# Designing a minibinder for Shewanella ApaG

Target, protein ApaG from Shewanella: MSFPIDSIKIKVESHFLAQQSSLLEGKYVFSYTVTIVNLSDINVTLKSRHWIITDANGAESQVKGPGVVGETPTIAPNNAYQYTSGTVFETPVGFMHGRYTMESGLGETFEASIPSFRLAMPGVMQ

Starting binder: RKTKEELFEEMVERASEFREELRKIAEALGIDPDVPFVMRLNFNPDGDDGDPFYSITVELRPFELN

Computed backbone of the complex, before any changes:
């Protein structure tokens, strides 16, 4: 039996945090808010995350870990889970993408892709 | 009847609207409006008598990286 991965929808919104940033020190702080919607008829549990993070110089880093924001949420059918986390770049523009490892209520493990998104200080055109 | 994409966009819109109201409340109370939170939005499209409804659970969390 195969879980319909397309029923897990993910959207990310980012915001530049000017008060926490220091352009003099090359510190560009952003928040990103992830919304995960389960449009299937089965519970899913977020088990782990894997982020691929690229700055404007092309430097890449990765983050892997259990859960998100200290928990492994279970998202029921037609429910959404939203959380906010932050990231720090040394450039005013960067990109993130990745995946969540998830487990269905029937025990199947699968990966849900996190769409690439741009994080940019206001006024940066690229 | 809504498609899965339309339900997704509606749920994201509702969550965004609620997040903005939380920011306004935090500002009014003198709390940092950028305090991160976790929100669970429960949407029942087949609610009582076919009326959909939402319920929302919110928890404030320390700011954490990645």
């Amino acid at each position: 039996m195969s879980f319909p991965i397309d029923s897990i929808k993910i959207k990310v919104e980012s915001h530049f945090l000017a008060q926490q940033s220091s352009l003099l020190e090359g510190k560009y702080v952003f928040s990103y808010t992830v919304t995960i919607v389960n449009l299937s008829d089965i519970n899913v549990t977020l088990k782990s995350r894997h982020w691929i993070i690229t700055d404007a110089n092309g430097a890449e880093s990765q983050v892997k870990g259990p859960g998100v924001v200290g928990e492994t949420p279970t998202i029921a059918p037609n429910n959404a889970y939203q959380y906010t986390s932050g990231t720090v770049f040394e450039t005013p523009v960067g990109f993130m993408h990745g995946r969540y490892t998830m487990e269905s209520g029937l025990g199947e493990t699968f990966e849900a892709s996190i769409p690439s998104f741009r994080l940019a200080m206001p006024g940066v055109m690229q | 009847r809504k498609t899965k994409e339309e339900l997704f966009e509606e749920m994201v819109e509702r969550a965004s609207e609620f997040r903005e109201e939380l920011r306004k409340i935090a500002e009014a109370l003198g709390i940092d409006p950028d305090v991160p939170f976790v929100m669970r939005l429960n949407f029942n499209p087949d609610g009582d008598d076919g009326d959909p409804f939402y319920s929302i659970t919110v928890e404030l969390r320390p700011f954490e990286l990645n």

Every structure and binding outcome here comes from prediction, not measurement.

## The first helix and first strand

Problem 1. In the starting binder, our first baseline, Val12 rests on target Lys11 and Thr35, and Pro36 on target Thr84. What does V12E+P36S do?

Solution. The modelled interaction is about as strong as before, so the baseline stays. Both positions keep their packing, and Glu12 adds a salt bridge to target Lys11, without evident net benefit.

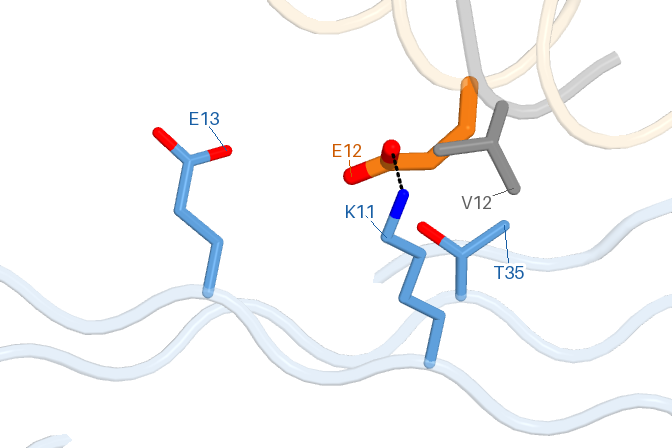
V12E, with the old side chain gray, the new one orange, and target Lys11, Glu13 and Thr35 blue. These views use one predicted model apiece and draw its polar contacts as dashes; only those that persist from model to model count as bonds in the text.

Problem 2. Binder Val38 lies against target Tyr81, and binder Leu41 shares a backbone hydrogen bond with target Ala80. What follows from V38I+L41P?

Solution. The pair is predicted to destabilize the complex, and no reliable binding arrangement emerges. Proline lacks an amide hydrogen and may disrupt the strand pairing, though its effect is not isolated.

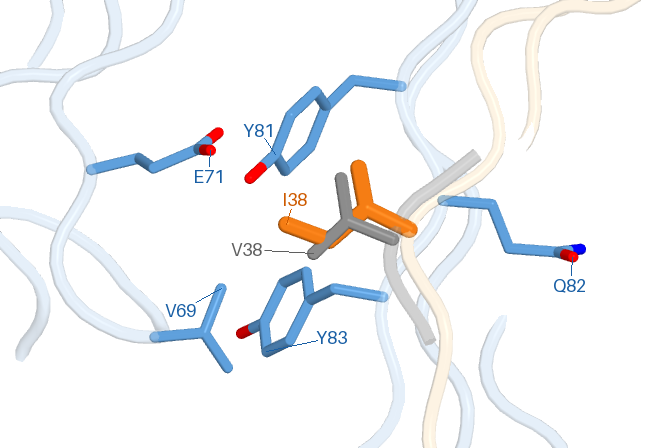
V38I beside target Val69, Tyr81 and Tyr83.

Problem 3. Binder Glu9 only grazes target Lys11, while binder Val38 meets target Tyr81. How does E9Q+V38E fare?

Solution. The modelled interaction gets weaker, and the binder's placement is uncertain. A charge at position 38 may be poorly suited to packing against an aromatic ring.

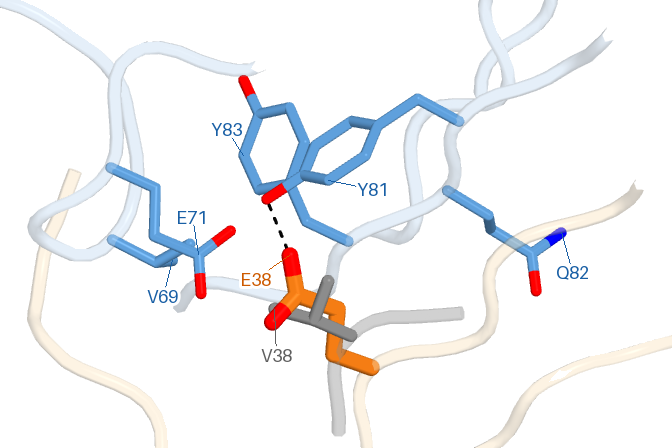
V38E near target Val69, Glu71 and Tyr81.

## The strands and the tail

Problem 4. Binder Asn42 touches target Asn79, binder Arg61 bonds to target Glu71 and the Val69 backbone, and binder Leu65 covers target Gly86, Thr87 and Val88. What does N42F+R61V+L65P do?

Solution. This design is predicted to destabilize the complex and cannot be placed with confidence. Losing arginine's polar contacts or constraining the tail with proline could each contribute.

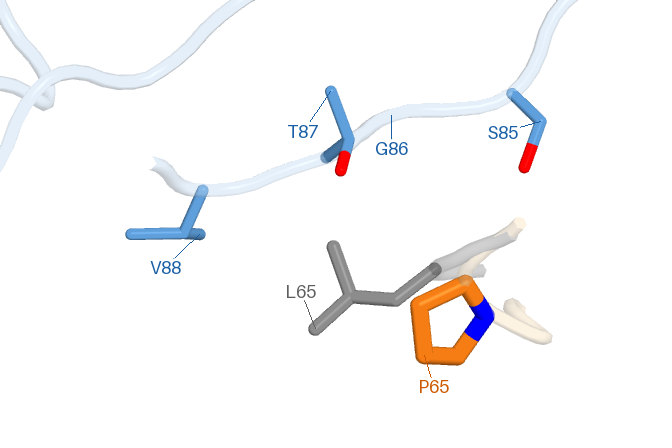
L65P beside target Gly86, Thr87 and Val88.

Problem 5. Binder Val38 and Arg40 both contact target Tyr81, and the arginine forms a salt bridge with target Glu71. What happens with V38M+R40F?

Solution. The modelled interaction weakens. There is no trustworthy geometry to inspect, but two bulky hydrophobic side chains might crowd the tyrosine.

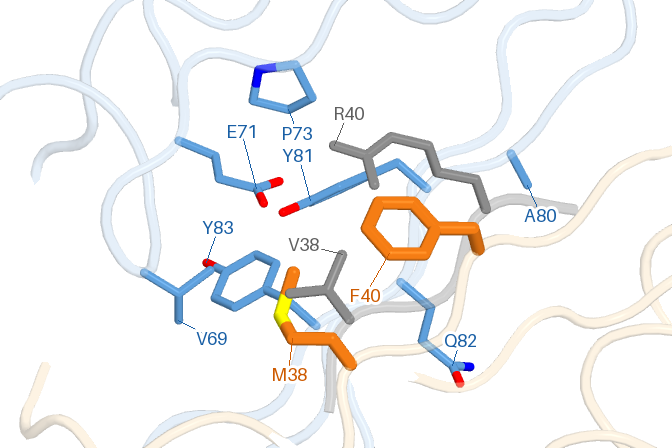
V38M+R40F near target Glu71, Pro73 and Tyr81.

Problem 6. Binder Met39 touches target Gln82 and pairs with its backbone, while binder Phe63 sits against target Leu17 and Gly86. What does M39L+F63L change?

Solution. Predicted stability is much the same, and the baseline stays. Leu39 keeps its contacts, while Leu63 trades target Leu17 for Ser85, perhaps an even exchange. Binder Phe37 loses its backbone bond to target Thr84.

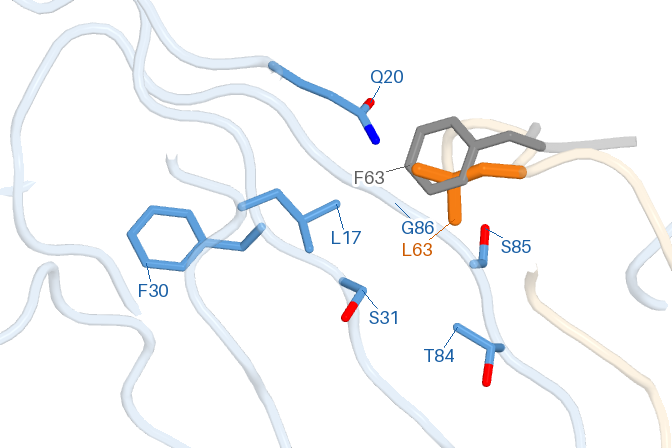
F63L among target Leu17, Ser85 and Gly86.

Problem 7. Binder Asn42 leans on target Asn79, and the backbone of binder Glu64 bonds to target Ser85 and Gly86. How does N42H+E64T fare?

Solution. The modelled interaction gets stronger, making this the new baseline. His42 adds a hydrogen bond to target Asn79 and Thr64 adds one to target Ser85, although binder Phe37 loses its bond to target Thr84. Either new polar contact could account for the gain.

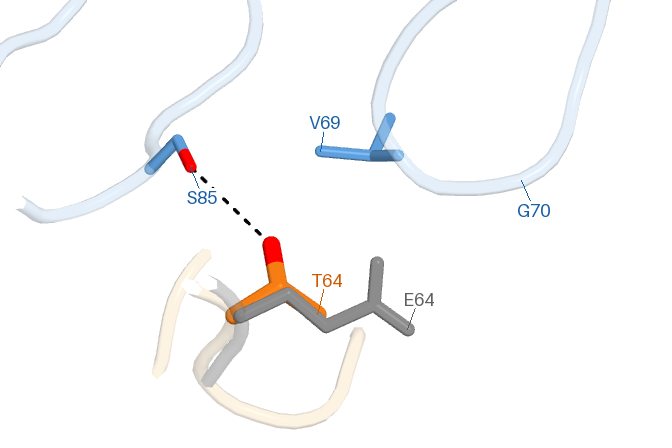
E64T near target Val69, Gly70 and Ser85.

Problem 8. Binder Pro36 contacts target Thr84, and binder Met39 pairs with the backbone of target Gln82. What follows from P36I+M39Q?

Solution. These substitutions are predicted to destabilize the complex. The binding geometry is too uncertain for contacts to explain why.

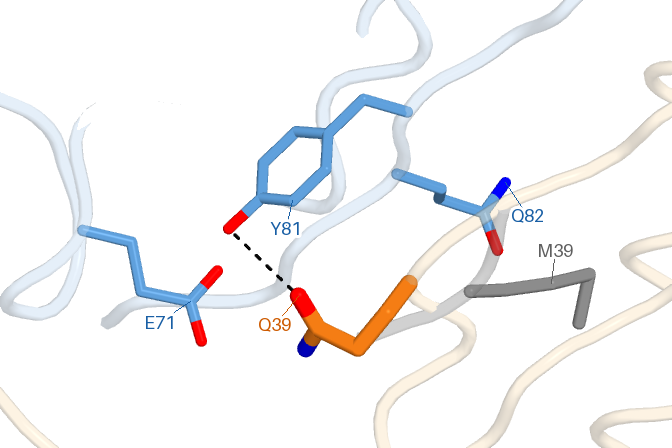
M39Q beside target Tyr81 and Gln82.

## Across the helix, strands and tail

Problem 9. Binder Ala15 hardly reaches target Gln82, while binder Val38 rests on target Tyr81. What does A15F+V38I do?

Solution. The modelled interaction gets weaker. Phe15 now meets target Gln82 and Ile38 also reaches target Val69, but binder Arg19 loses its salt bridge to target Glu13, and binder His42 lets go of target Asn79. The added bulk may shift the binder.

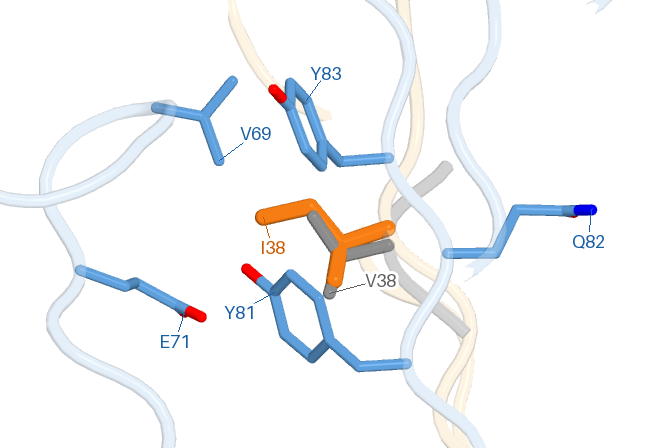
V38I with target Val69 and Tyr81.

Problem 10. Binder Glu5 forms a salt bridge with target Lys9, and binder Leu65 lies along target Gly86, Thr87 and Val88. What happens with E5D+L65F?

Solution. The pair is predicted to stabilize the complex and joins the baseline. Asp5 preserves the salt bridge, while Phe65 keeps the old packing and extends to target Val29. The ring probably covers this hydrophobic patch more fully, though neither substitution is tested alone.

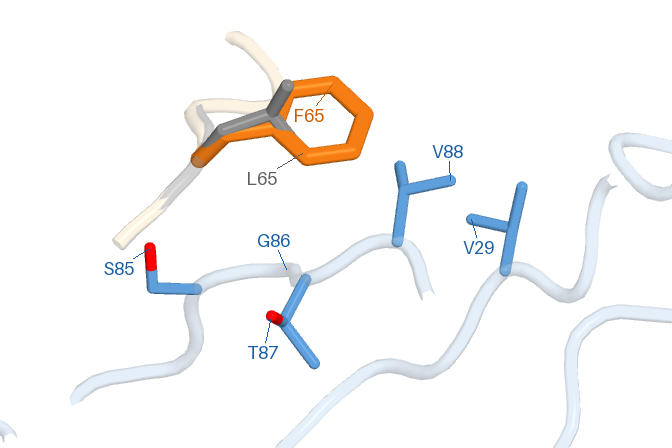
L65F beside target Val29, Thr87 and Val88.

Problem 11. Binder His42 bonds to target Asn79, and binder Arg61 to target Val69 and Glu71. Binder Asn66 touches target Val63 and hydrogen-bonds to target Arg49, Ser85, Gly86 and Thr87. How does H42N+R61L+N66H fare?

Solution. A weaker modelled interaction results. His66 keeps the tail's bonds and adds packing against target Ile53 and Thr87, but Asn42 loses the hydrogen bond. Leu61 merely touches target Val69, with neither of arginine's polar contacts.

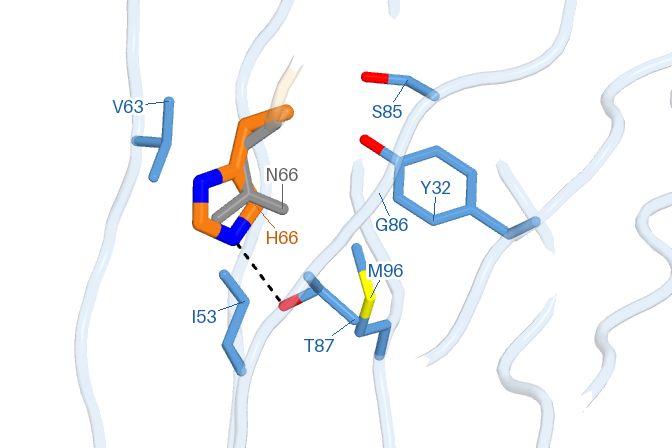
N66H among target Ile53, Val63 and Thr87.

Problem 12. From the same baseline, with binder His42 on target Asn79 and binder Asn66 against target Val63, what does H42N+N66H do alone?

Solution. Predicted stability hardly moves, so the baseline is kept. Asn42 again loses the hydrogen bond, and His66 reaches target Ile53. Only R61L separates this design from the previous one, which suggests that arginine's bonds to target Glu71 and Val69 matter.

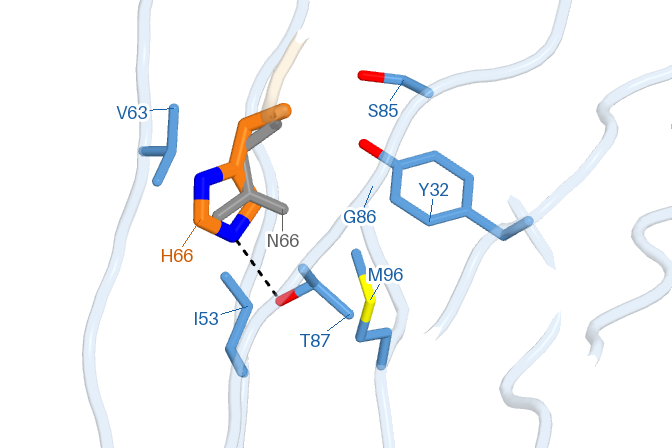
N66H near target Tyr32, Ile53 and Val63.

Problem 13. Binder Lys4 hydrogen-bonds to target Ser7 and touches target Leu39, while binder Arg40 engages target Glu71 and Tyr81. What follows from K4I+R40Y?

Solution. The design is predicted to destabilize the complex. Packing survives at both sites, but Ile4 cannot make the bond to the serine, and Tyr40 replaces the salt bridge with a hydrogen bond. Either polar change may contribute.

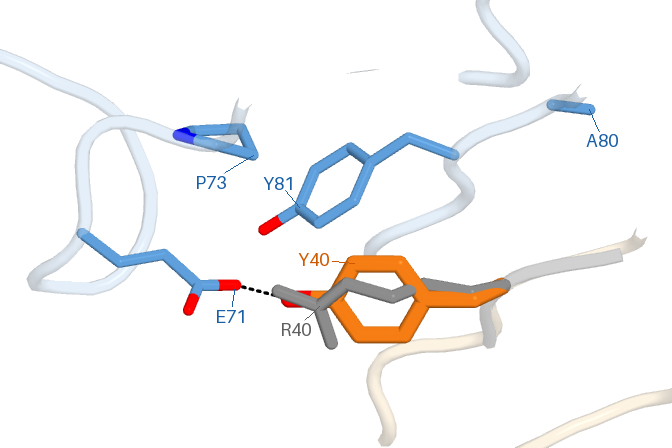
R40Y beside target Glu71 and Tyr81.

## The first helix and the end of the tail

Problem 14. Binder Asp5 pairs with target Lys9, and binder Phe65 covers the patch around target Val29 and Val88. What does D5K+F65M do?

Solution. The modelled interaction gets far weaker, with no dependable placement. Lys5 may repel the target lysine, and flexible methionine may replace the ring poorly.

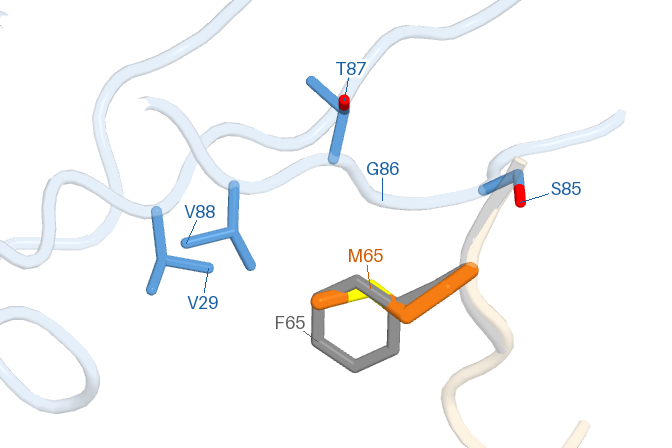
F65M near target Val29, Thr87 and Val88.

Problem 15. Binder Phe8 nestles among target Lys9, Ile10, Lys11 and Val37. Binder Arg19 bonds to target Glu13 and Gln82, and the side chain of binder Asn66 to target Thr87. What happens with F8M+R19K+N66E?

Solution. Together they are predicted to destabilize the complex greatly, leaving the new contacts unknown. Losing the helix's aromatic anchor is one plausible cause, but the three effects cannot be separated.

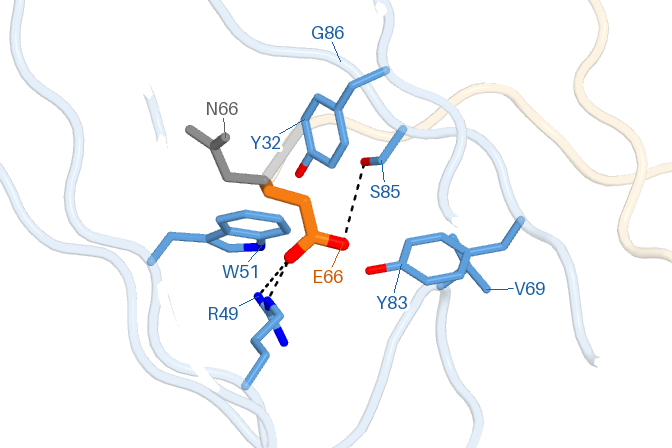
N66E near target Tyr32, Arg49 and Ser85.

Problem 16. Binder Arg19 has polar partners in target Glu13 and Gln82, while binder Phe65 has nonpolar ones in target Val29 and Val88. How does R19L+F65V fare?

Solution. The modelled interaction weakens sharply, and the binder finds no convincing position. Leucine cannot reproduce arginine's bonds, and valine is probably too short to span the patch.

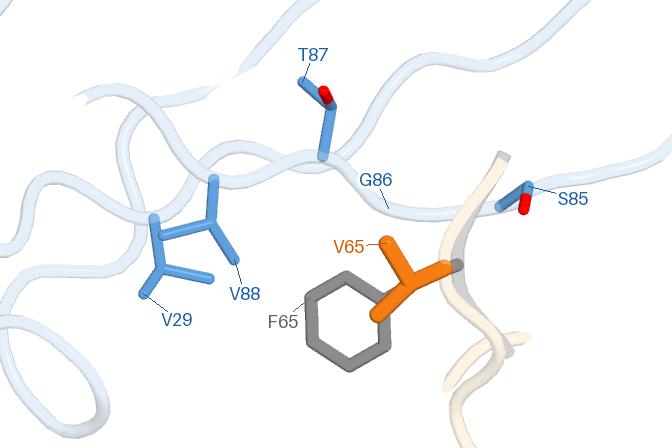
F65V beside target Val29, Gly86 and Val88.

## Around the target's edge strand

Problem 17. Binder Leu7 just brushes target Leu39, binder Pro36 touches target Thr84, and binder Met39 both packs and pairs with target Gln82. What does L7A+P36T+M39I do?

Solution. The modelled interaction gets much stronger, and all three substitutions enter the baseline. Ala7 and Thr36 keep similar contacts, while Ile39 retains only the backbone bond. Binder Ser16 gains a hydrogen bond to target Gln82; at target Ser85, binder Phe63 gains packing and binder Thr64 loses its side-chain bond. These shifts do not readily explain so large a gain. Threonine and isoleucine are beta-branched and may favor the strand's extended shape.

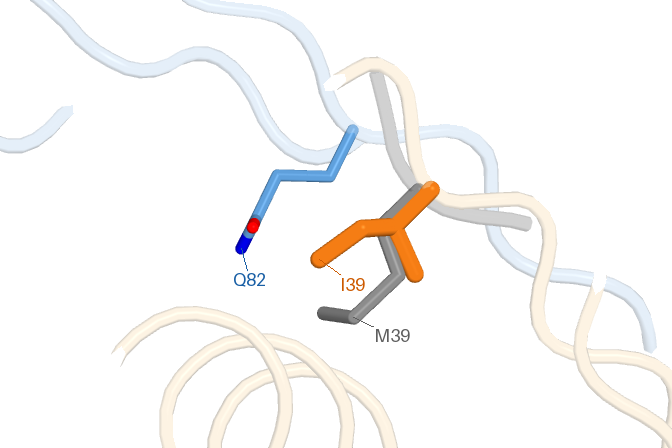
M39I beside target Gln82.

Problem 18. Binder Arg40 contacts target Glu71 and Tyr81, and binder Asn66 now hydrogen-bonds to target Tyr32 as well as Thr87. What follows from R40H+N66H?

Solution. The modelled interaction holds steady, and the baseline stays. His40 keeps the packing without the salt bridge, and binder Arg61 loses its bond to target Val69. His66 gives up target Tyr32 but packs against target Ile53 and Thr87, which may compensate.

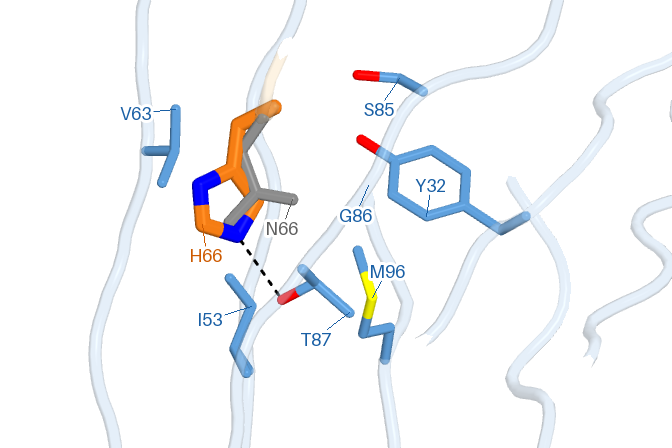
N66H among target Tyr32, Ile53 and Thr87.

Problem 19. Binder Ser16 hydrogen-bonds to target Gln82, binder Asp34 skims target Gln20, and binder Tyr54 has no consistent target partner. What happens with S16T+D34L+Y54F?

Solution. This design is predicted to destabilize the complex severely. Thr16 loses the hydrogen bond, although Leu34 settles against target Gln20 and the binder strand gains bonds to target Thr84. Phe54 still has no steady partner. The lost bond may matter, but the contacts do not explain the size of the drop.

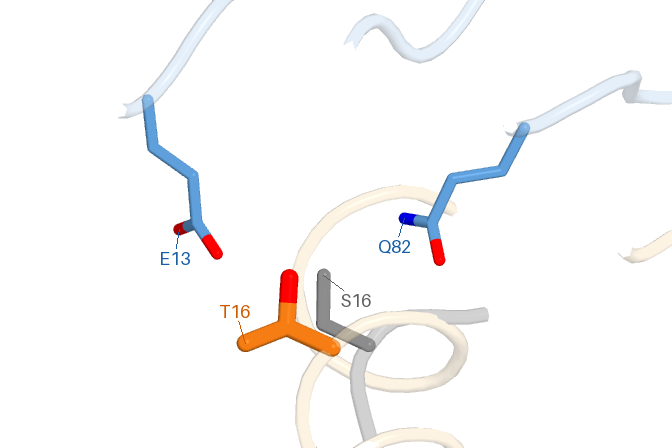
S16T near target Glu13 and Gln82.

## The whole interface

The best binder is design 17, which carries E5D+L7A+P36T+M39I+N42H+E64T+L65F. Its interface is confidently predicted, and its modelled interaction is far stronger than the starting binder's.

Final binder: RKTKDEAFEEMVERASEFREELRKIAEALGIDPDVTFVIRLHFNPDGDDGDPFYSITVELRPFTFN

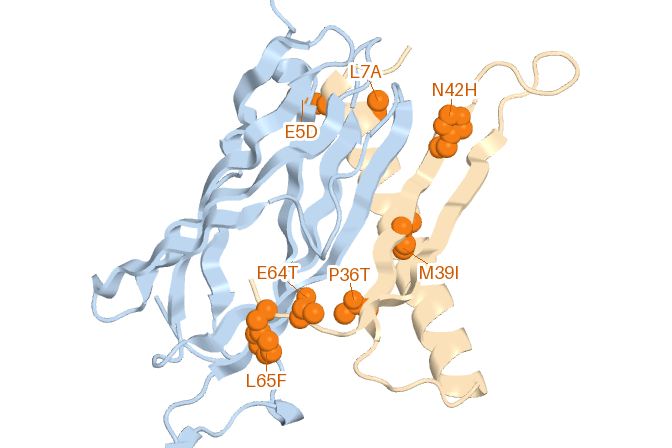
The final complex, with the target pale blue, the binder pale orange and side chains that differ from the start as orange spheres.

The predictions favor a binder strand whose backbone at positions 39, 41 and 43 pairs with target Gln82, Ala80 and Asn78. The preferred strand has beta-branched Thr36 and Ile39, compact Val38 against target Tyr81, and polar His42 beside target Asn79. Nearby, binder Arg61 supplies a positive charge for target Glu71 and appears harder to replace than binder Arg40.

On the helix, they favor an acid at position 5 facing target Lys9, aromatic Phe8 near target Val37, small polar Ser16 at target Gln82, and retention of Arg19. In the tail, they favor backbone bonds from positions 64 and 66 to target Ser85 and Gly86, with an aromatic residue at 65 spanning target Val29 and Val88.

The predictions argue against proline at binder positions 41 and 65, larger or charged residues at 38, a positive charge at 5, and hydrophobic replacements for the interface arginines. Most of these preferences rest on combined substitutions, so each residue's share remains an inference.